Side-chain substitutions in a minibinder against UPF0102 protein AAur_2443

The target was the UPF0102 protein AAur_2443, or possibly one domain of it. Its site comprised a strand near the C-terminus and neighboring loops and helices.

Target sequence: MVVMRAKDLLGRSGEALAADFLENQGMRIVDRNWRCPDGEIDIVAIDGDTLVVAEVKTRKSLDYGHPFEAVDAAKLARLHRLSSSWCRQHQLNAPRRRIDVVSVIDNGVVEPQLEHLRGVC

Starting binder sequence: MEVDVELIKESGEEVVYKVFVENEEIEEAELKLKRKGGRYEKTLEVKAKSGHLYEYTTTRYLDPNDREATAEFARRDLEGIAEGIKRLR

The binder's fifth strand paired with the target's backbone from Leu114 to Arg118, and its helix reached target Phe68 and Leu76. All structures and outcomes were computed, and none was measured by assay. Each step made substitutions in the parent, the best binder design so far, and was compared with it.

Step 1. Glu41 to Asp, Asp77 to Val and Leu88 to Phe were combined. Strand residue Glu41 had hydrogen-bonded to target Gln25. In the helix, Asp77 had lain near the like-charged target Glu115, and Leu88 had packed against target Phe68, Asp72, Ala73 and Leu76. The variant was predicted to be a worse binder. Phe88 kept those neighbors and Val77 grazed target Pro67, but the shorter Asp41 lost its hydrogen bond, and binder Arg76 lost its salt bridge to target Glu115. No single cause could be assigned.

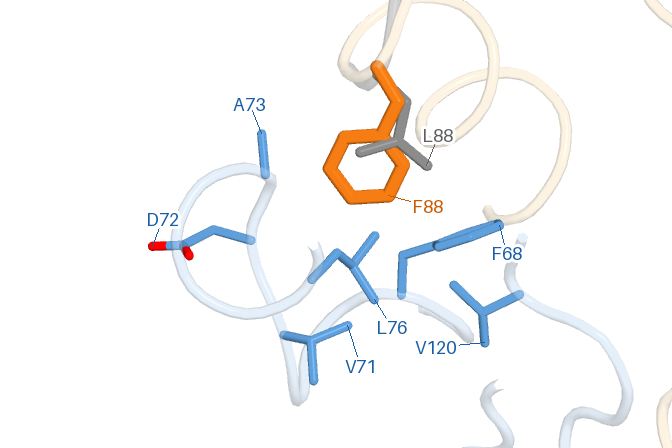
Leu88 to Phe beside target Phe68, Asp72, Ala73 and Leu76, with the old side chain gray, the new one orange and target residues blue. Dashes in these pictures mark polar contacts in a single prediction; the text follows the consensus of the predictions, so the two can differ.

Step 2. Leu88 to Phe was tested alone, at the helix position touching target Phe68, Asp72, Ala73 and Leu76. The modelled complex bound less tightly than the parent. The contacts were unchanged and did not explain this, although a rigid ring may have fitted the patch less well than leucine.

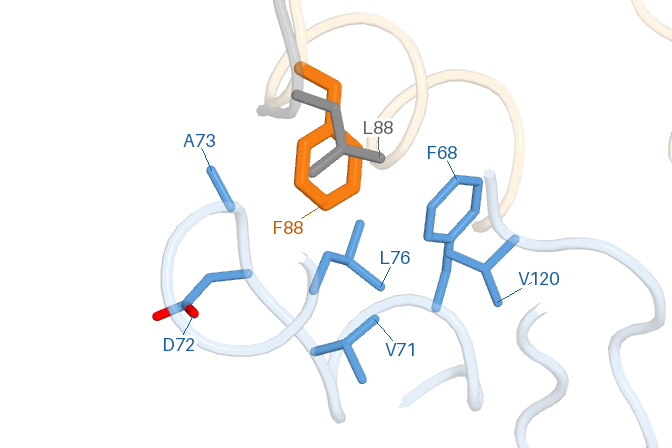
Leu88 to Phe among target Phe68, Val71, Asp72, Ala73 and Leu76.

Step 3. Ile81 to Val and Leu88 to Gly shortened two helix residues. Ile81 had grazed target His66 and Phe68, while Leu88 had covered the patch between target Phe68 and Leu76. The predicted effect was strongly unfavorable. Val81 packed on Phe68, and binder Glu55 gained a salt bridge to target Arg118, but Gly88 made no lasting contact. Lost hydrophobic packing was a likely contributor, and glycine also tends to destabilize helices.

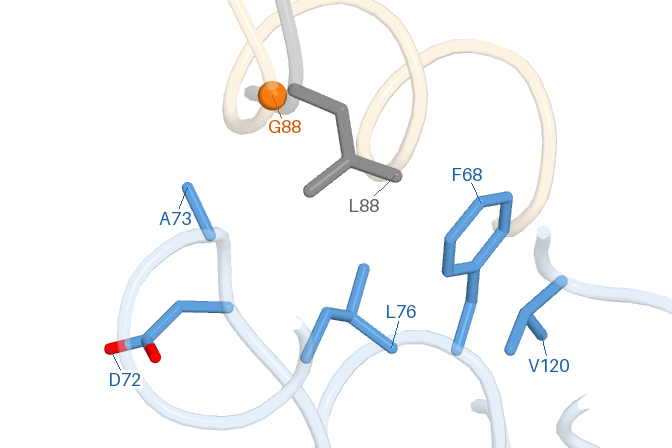
Leu88 to Gly facing target Phe68, Asp72, Ala73 and Leu76.

Step 4. Thr58 to Ser altered a fifth-strand residue that had hydrogen-bonded to the backbone of target Leu114 and packed on target Glu115. Modelled with the target, the variant seemed no different as a binder and was not kept. Ser58 only brushed both residues, suggesting that threonine's contacts had contributed little.

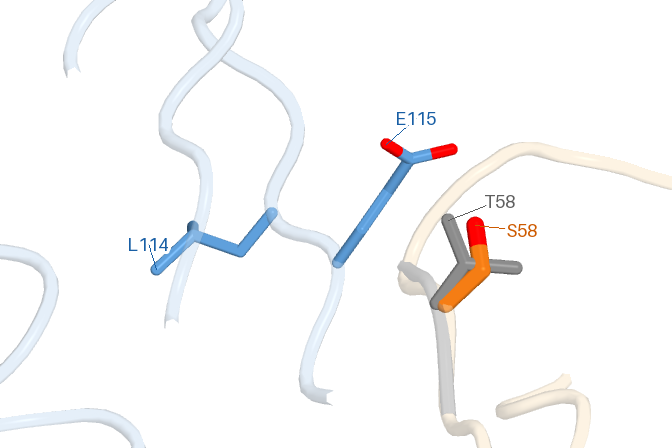
Thr58 to Ser beside target Leu114 and Glu115.

Step 5. Thr58 to Lys was paired with Asp77 to Glu. Both old residues had been near target Glu115, and Thr58 had also bonded to target Leu114. Computed binding was much weaker. Lys58 formed a salt bridge with Glu115, but binder Arg60 and Arg76 lost theirs, and Arg60 left target Leu62. Glu77 hydrogen-bonded to target His66 while keeping a negative charge near Glu115. The lysine may have displaced existing partners rather than adding to them.

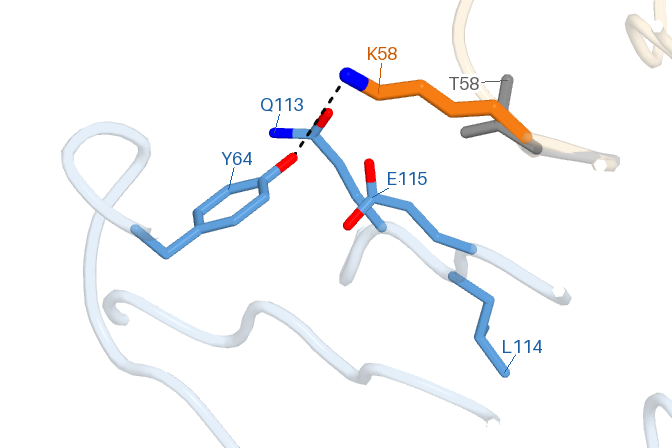
Thr58 to Lys near target Tyr64, Gln113, Leu114 and Glu115.

Step 6. Arg76 to Tyr and Ile81 to Asp were made in the helix. Arg76 had paired with target Glu115 while lying near target Arg59, and Ile81 had lightly touched target His66 and Phe68. The variant was expected to be a far worse binder. Tyr76 only skimmed target Gly65 and His66, Asp81 hydrogen-bonded to His66, and binder Thr59 stopped packing on target Phe21. Placing a carboxylate beside a nonpolar surface was plausibly costly.

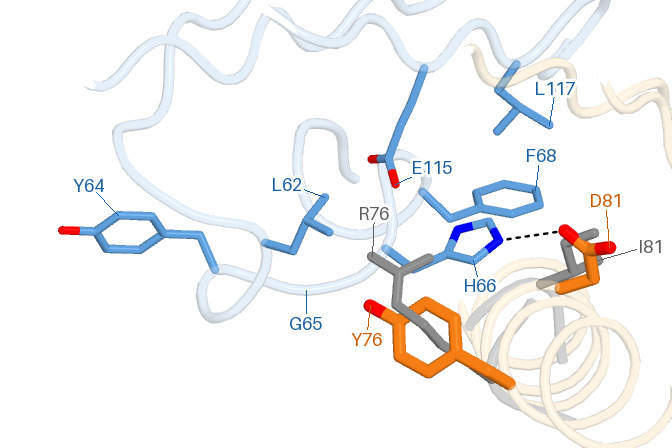
Arg76 to Tyr and Ile81 to Asp near target Gly65, His66, Phe68 and Glu115.

Step 7. Arg39 to Tyr and Arg60 to Phe replaced two positive charges. Strand residue Arg39 had paired with target Glu111. Loop residue Arg60 had paired with target Glu115 and packed on target Leu62 and Gln113. The predicted complex bound much less tightly. Neither ring found a stable contact, and binder Arg76 also lost Glu115. Giving up these interactions together, with little in return, probably accounted for the decline.

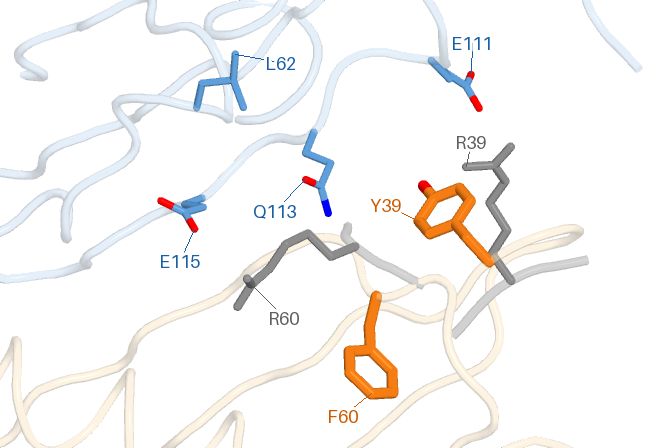
Arg60 to Phe and Arg39 to Tyr near target Leu62, Glu111, Gln113 and Glu115.

Step 8. Phe20 to Leu, Tyr56 to Phe and Thr58 to Ser were combined. Phe20, in the second strand, had made no regular target contact. Tyr56, in the fifth, had packed on target His66, Pro67 and Glu115 and hydrogen-bonded to Glu115, and Thr58 had touched target Leu114 and Glu115. The predicted effect was favorable, and this variant became the parent. Phe56 lost the hydrogen bond but extended its packing to target His116 and Leu117. Leu20 stayed off the interface, and Ser58, neutral by itself earlier, made only light contact. Better seating of the ring was a plausible cause, though it was not isolated.

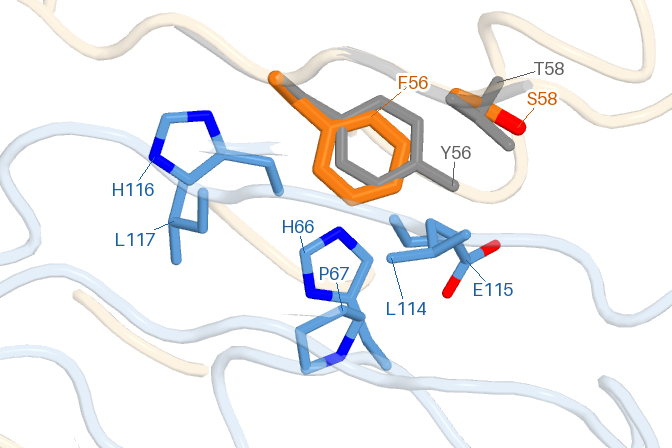
Tyr56 to Phe and Thr58 to Ser against target His66, Pro67, Leu114, Glu115, His116 and Leu117.

Step 9. Asp77 to Asn changed a helix residue that now packed on target His66 and made a backbone hydrogen bond with it, still close to target Glu115. In the model the variant appeared to be a stronger binder, and it was carried forward. Asn77 packed on and hydrogen-bonded to His66, while binder Arg76 lost its bonds to target Gly65 and Glu115. The amide probably relieved repulsion from Glu115 while preserving a polar contact, a combination that neither valine nor glutamate had offered.

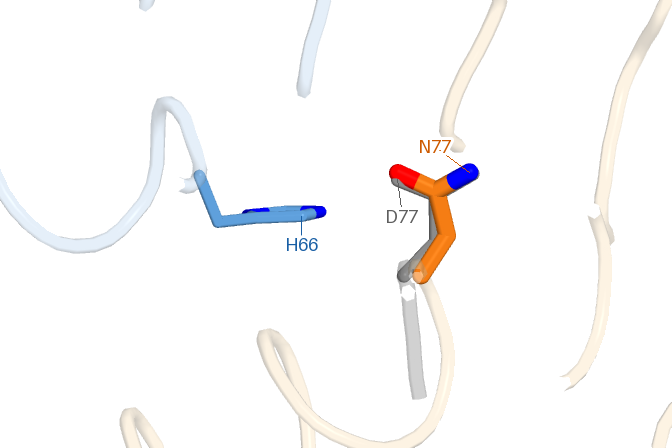
Asp77 to Asn beside target His66.

Step 10. Ser58 to Asn, Ile85 to Tyr and Leu88 to Ala were combined. Ser58 had brushed target Leu114 and Glu115, helix residue Ile85 had brushed target Phe68, and Leu88 had spanned target Phe68 to Leu76. Much weaker binding was computed. Asn58 hydrogen-bonded to Glu115 and Tyr85 remained marginal, while Ala88 retained only Phe68. As with glycine, a small residue at 88 left the patch uncovered, which probably contributed.

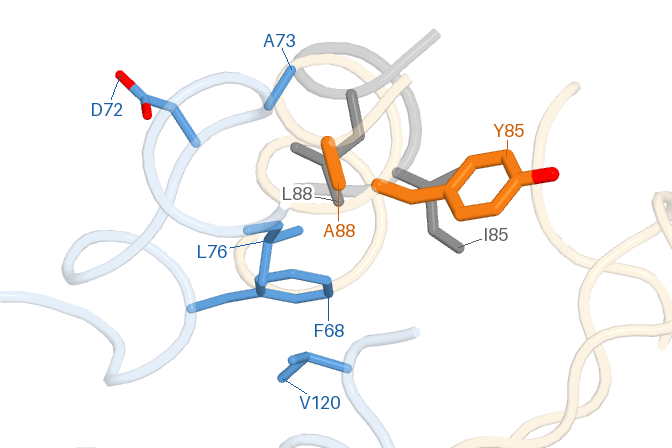
Leu88 to Ala and Ile85 to Tyr near target Phe68, Asp72, Ala73 and Leu76.

Step 11. Phe56 to Leu, Thr57 to His and Arg60 to Phe altered the fifth strand and following loop. Phe56 had packed on target His66, Pro67, Glu115 and Leu117. Thr57 had touched target Phe21 and paired with the backbone of target His116, and Arg60 had rested on target Leu62 and Gln113. The variant was predicted to bind about as well as the parent, which was retained. Leu56 made only light contacts, His57 kept the backbone pairing, and Phe60 this time packed on target Leu62, Ile105, Gln113 and Glu115. Gains in the loop may have offset losses at 56.

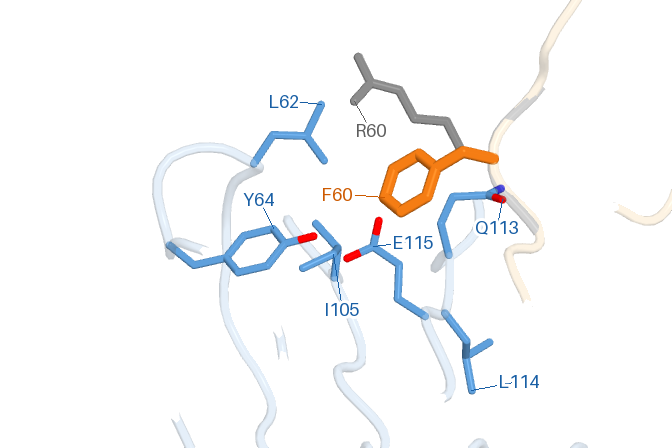
Arg60 to Phe among target Leu62, Ile105, Gln113 and Glu115.

Step 12. Lys42 to Pro was paired with Glu55 to Ala. Lys42, in the fourth strand, had lacked a persistent target contact, whereas Glu55 had packed on target Arg118 and paired with its backbone. The modelled complex bound more tightly, and both substitutions were kept. Ala55 preserved those contacts and Pro42 made none. Binder Tyr54 gained packing on target Gly119, while binder Arg39 lost its salt bridge to target Glu111. The contacts did not clearly explain the gain, but pairing with Arg118 evidently needed no acidic side chain.

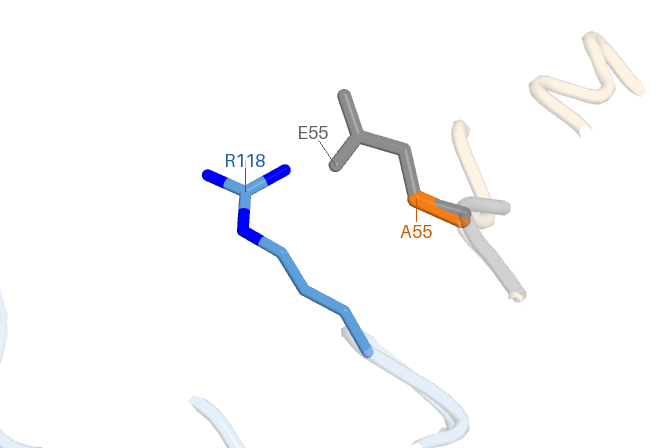
Glu55 to Ala beside target Arg118.

Step 13. Glu41 to Thr changed a fourth-strand residue that by now only grazed target Phe21 and Gln25. The predicted effect was neutral, and the parent stood. Thr41 made no consistent contact, suggesting that this position had become peripheral.

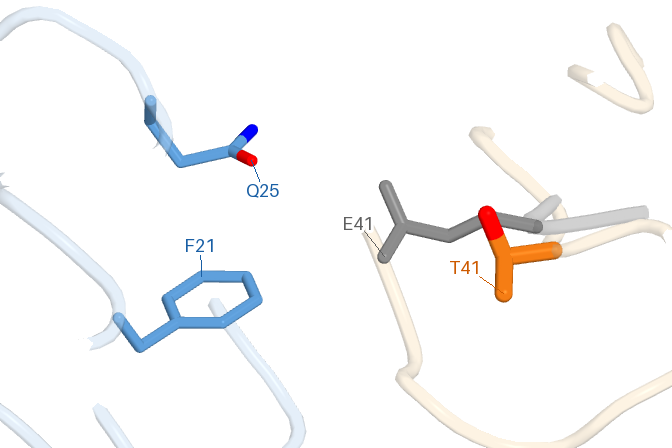
Glu41 to Thr near target Phe21 and Gln25.

Step 14. His52 to Ile was paired with Ile81 to Thr. His52, in the fifth strand, had hydrogen-bonded to the backbone of target Gly119 and packed on target Cys121. Ile81 had packed on target Phe68 and Leu117. The modelled variant seemed a weaker binder. Ile52 could not form the side-chain hydrogen bond, and Thr81 kept only Phe68. Binder Phe56 also lost Leu117, and binder Asn77 lost its bond to target His66, so the smaller, polar threonine may have loosened the surrounding cluster.

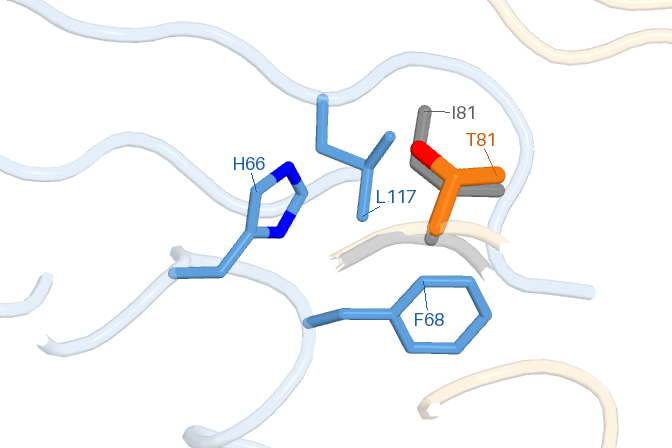
Ile81 to Thr near target His66, Phe68 and Leu117.

Step 15. Ala55 to Val, Arg60 to Met and Leu88 to Phe were combined. The old residues had contacted target Arg118, target Leu62 and the target's Phe68 to Leu76 patch, respectively. Computed binding was weaker. Val55 kept the strand pairing, Met60 only brushed target Gln113, and Phe88 additionally reached target Val71. Phe88 had been unfavorable alone and probably contributed again, despite its wider reach.

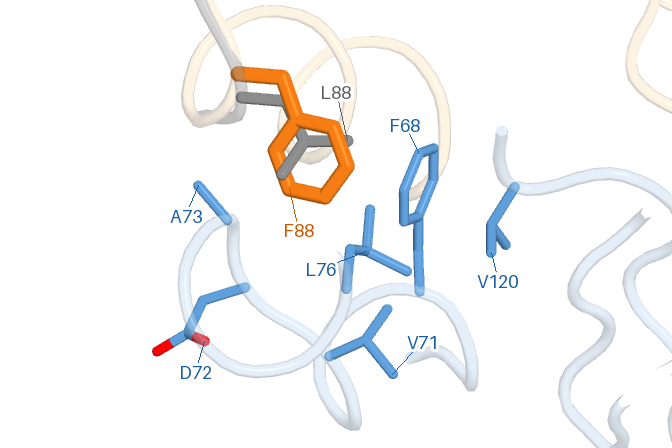
Leu88 to Phe against target Phe68, Val71, Asp72, Ala73 and Leu76.

Step 16. Glu41 to Leu, Gly80 to Thr and Gly84 to Trp were combined. Glu41 had skimmed target Phe21 and Gln25. Both helix glycines had lightly touched target Phe68, and Gly80 also target His66. The variant was predicted to be a worse binder. Leu41 remained marginal. Thr80 and Trp84 packed on Phe68, and Trp84 also touched target Val120 and bonded to the target backbone. However, binder Tyr54, Phe56 and Asn77 lost packing on target Phe68, Leu117 and His66, respectively, suggesting that the added bulk crowded out established contacts.

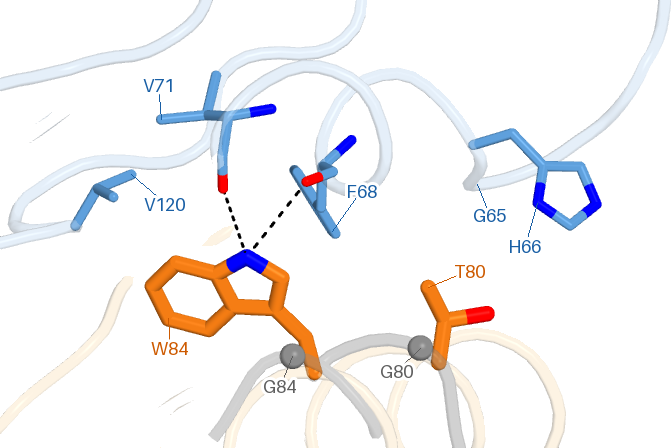
Gly84 to Trp and Gly80 to Thr near target His66, Phe68, Val71 and Val120.

Step 17. Tyr54 to Val, Phe56 to Lys and Ile85 to Ser were combined. Fifth-strand Tyr54 had packed on target Phe68, Leu117, Gly119 and Val120, Phe56 on target His66, Pro67, Glu115 and Leu117, and Ile85 had grazed Phe68. The predicted complex bound less tightly. Val54 kept only Leu117, Lys56 formed a salt bridge with Glu115, and Ser85 stayed marginal. Binder Ile81 also lost Phe68. The new charge pair apparently could not make up for the lost packing.

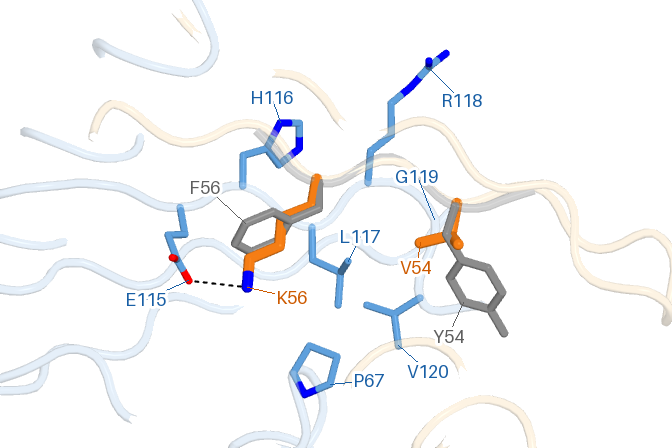
Phe56 to Lys and Tyr54 to Val near target Pro67, Glu115, Leu117, Gly119 and Val120.

Step 18. Tyr54 to Lys replaced the ring lying against target Phe68, Leu117, Gly119 and Val120. The predicted effect was neutral, and the substitution was not kept. Lys54 packed on Phe68 and hydrogen-bonded to the backbone of Gly119 and Val120, while binder His52 lost its contacts there. A long chain with a polar tip apparently could stand in for the ring.

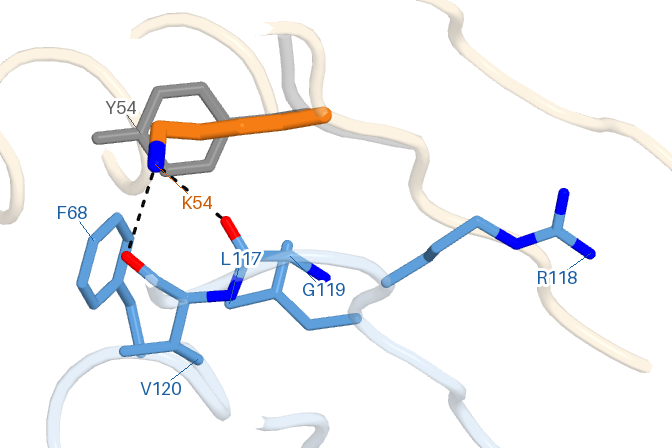
Tyr54 to Lys near target Phe68, Leu117, Gly119 and Val120.

The best design came from step 12 and carried Leu20, Pro42, Ala55, Phe56, Ser58 and Asn77. It was predicted to bind far better than the starting design, with a confidently modelled interface.

Final binder sequence: MEVDVELIKESGEEVVYKVLVENEEIEEAELKLKRKGGRYEPTLEVKAKSGHLYAFTSTRYLDPNDREATAEFARRNLEGIAEGIKRLR

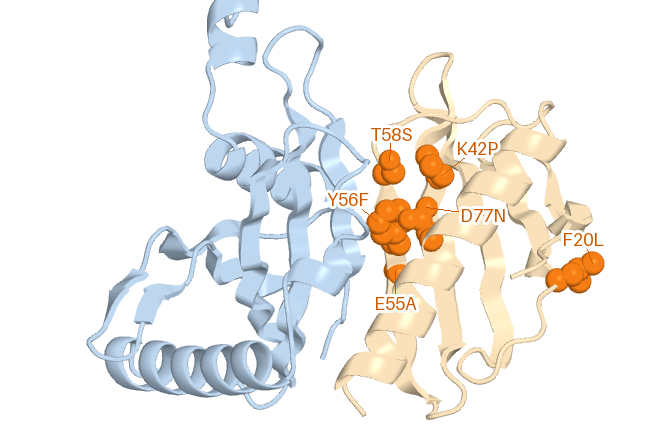
The final complex, with the target pale blue, the binder pale orange and side chains differing from the start shown as orange spheres.

Overall, the predictions favored a binder strand paired through positions 55, 57 and 59 with target Arg118, His116 and Leu114, with Thr57 and Thr59 resting on target Phe21. Alanine sufficed at 55 and serine at 58. The favored designs had phenylalanine at 56 against target Pro67 and Leu117, and a long side chain at 54, tyrosine or lysine, reaching target Phe68 and the C-terminal loop beside binder His52.

In the helix, the predictions favored leucine at 88 on the patch formed by target Phe68, Asp72, Ala73 and Leu76, and neutral, polar asparagine at 77 against target His66. Isoleucine at 81 packed on target Phe68 and Leu117, and Arg87 bonded to the backbone of target Phe68 and Val71. The clearest features to avoid were phenylalanine at 88 and a negative charge at 77. Evidence from combined substitutions also argued against small residues at 88, smaller or polar residues at 81, bulk at 80 and 84, and lysines that gained a salt bridge to target Glu115 at the expense of existing contacts.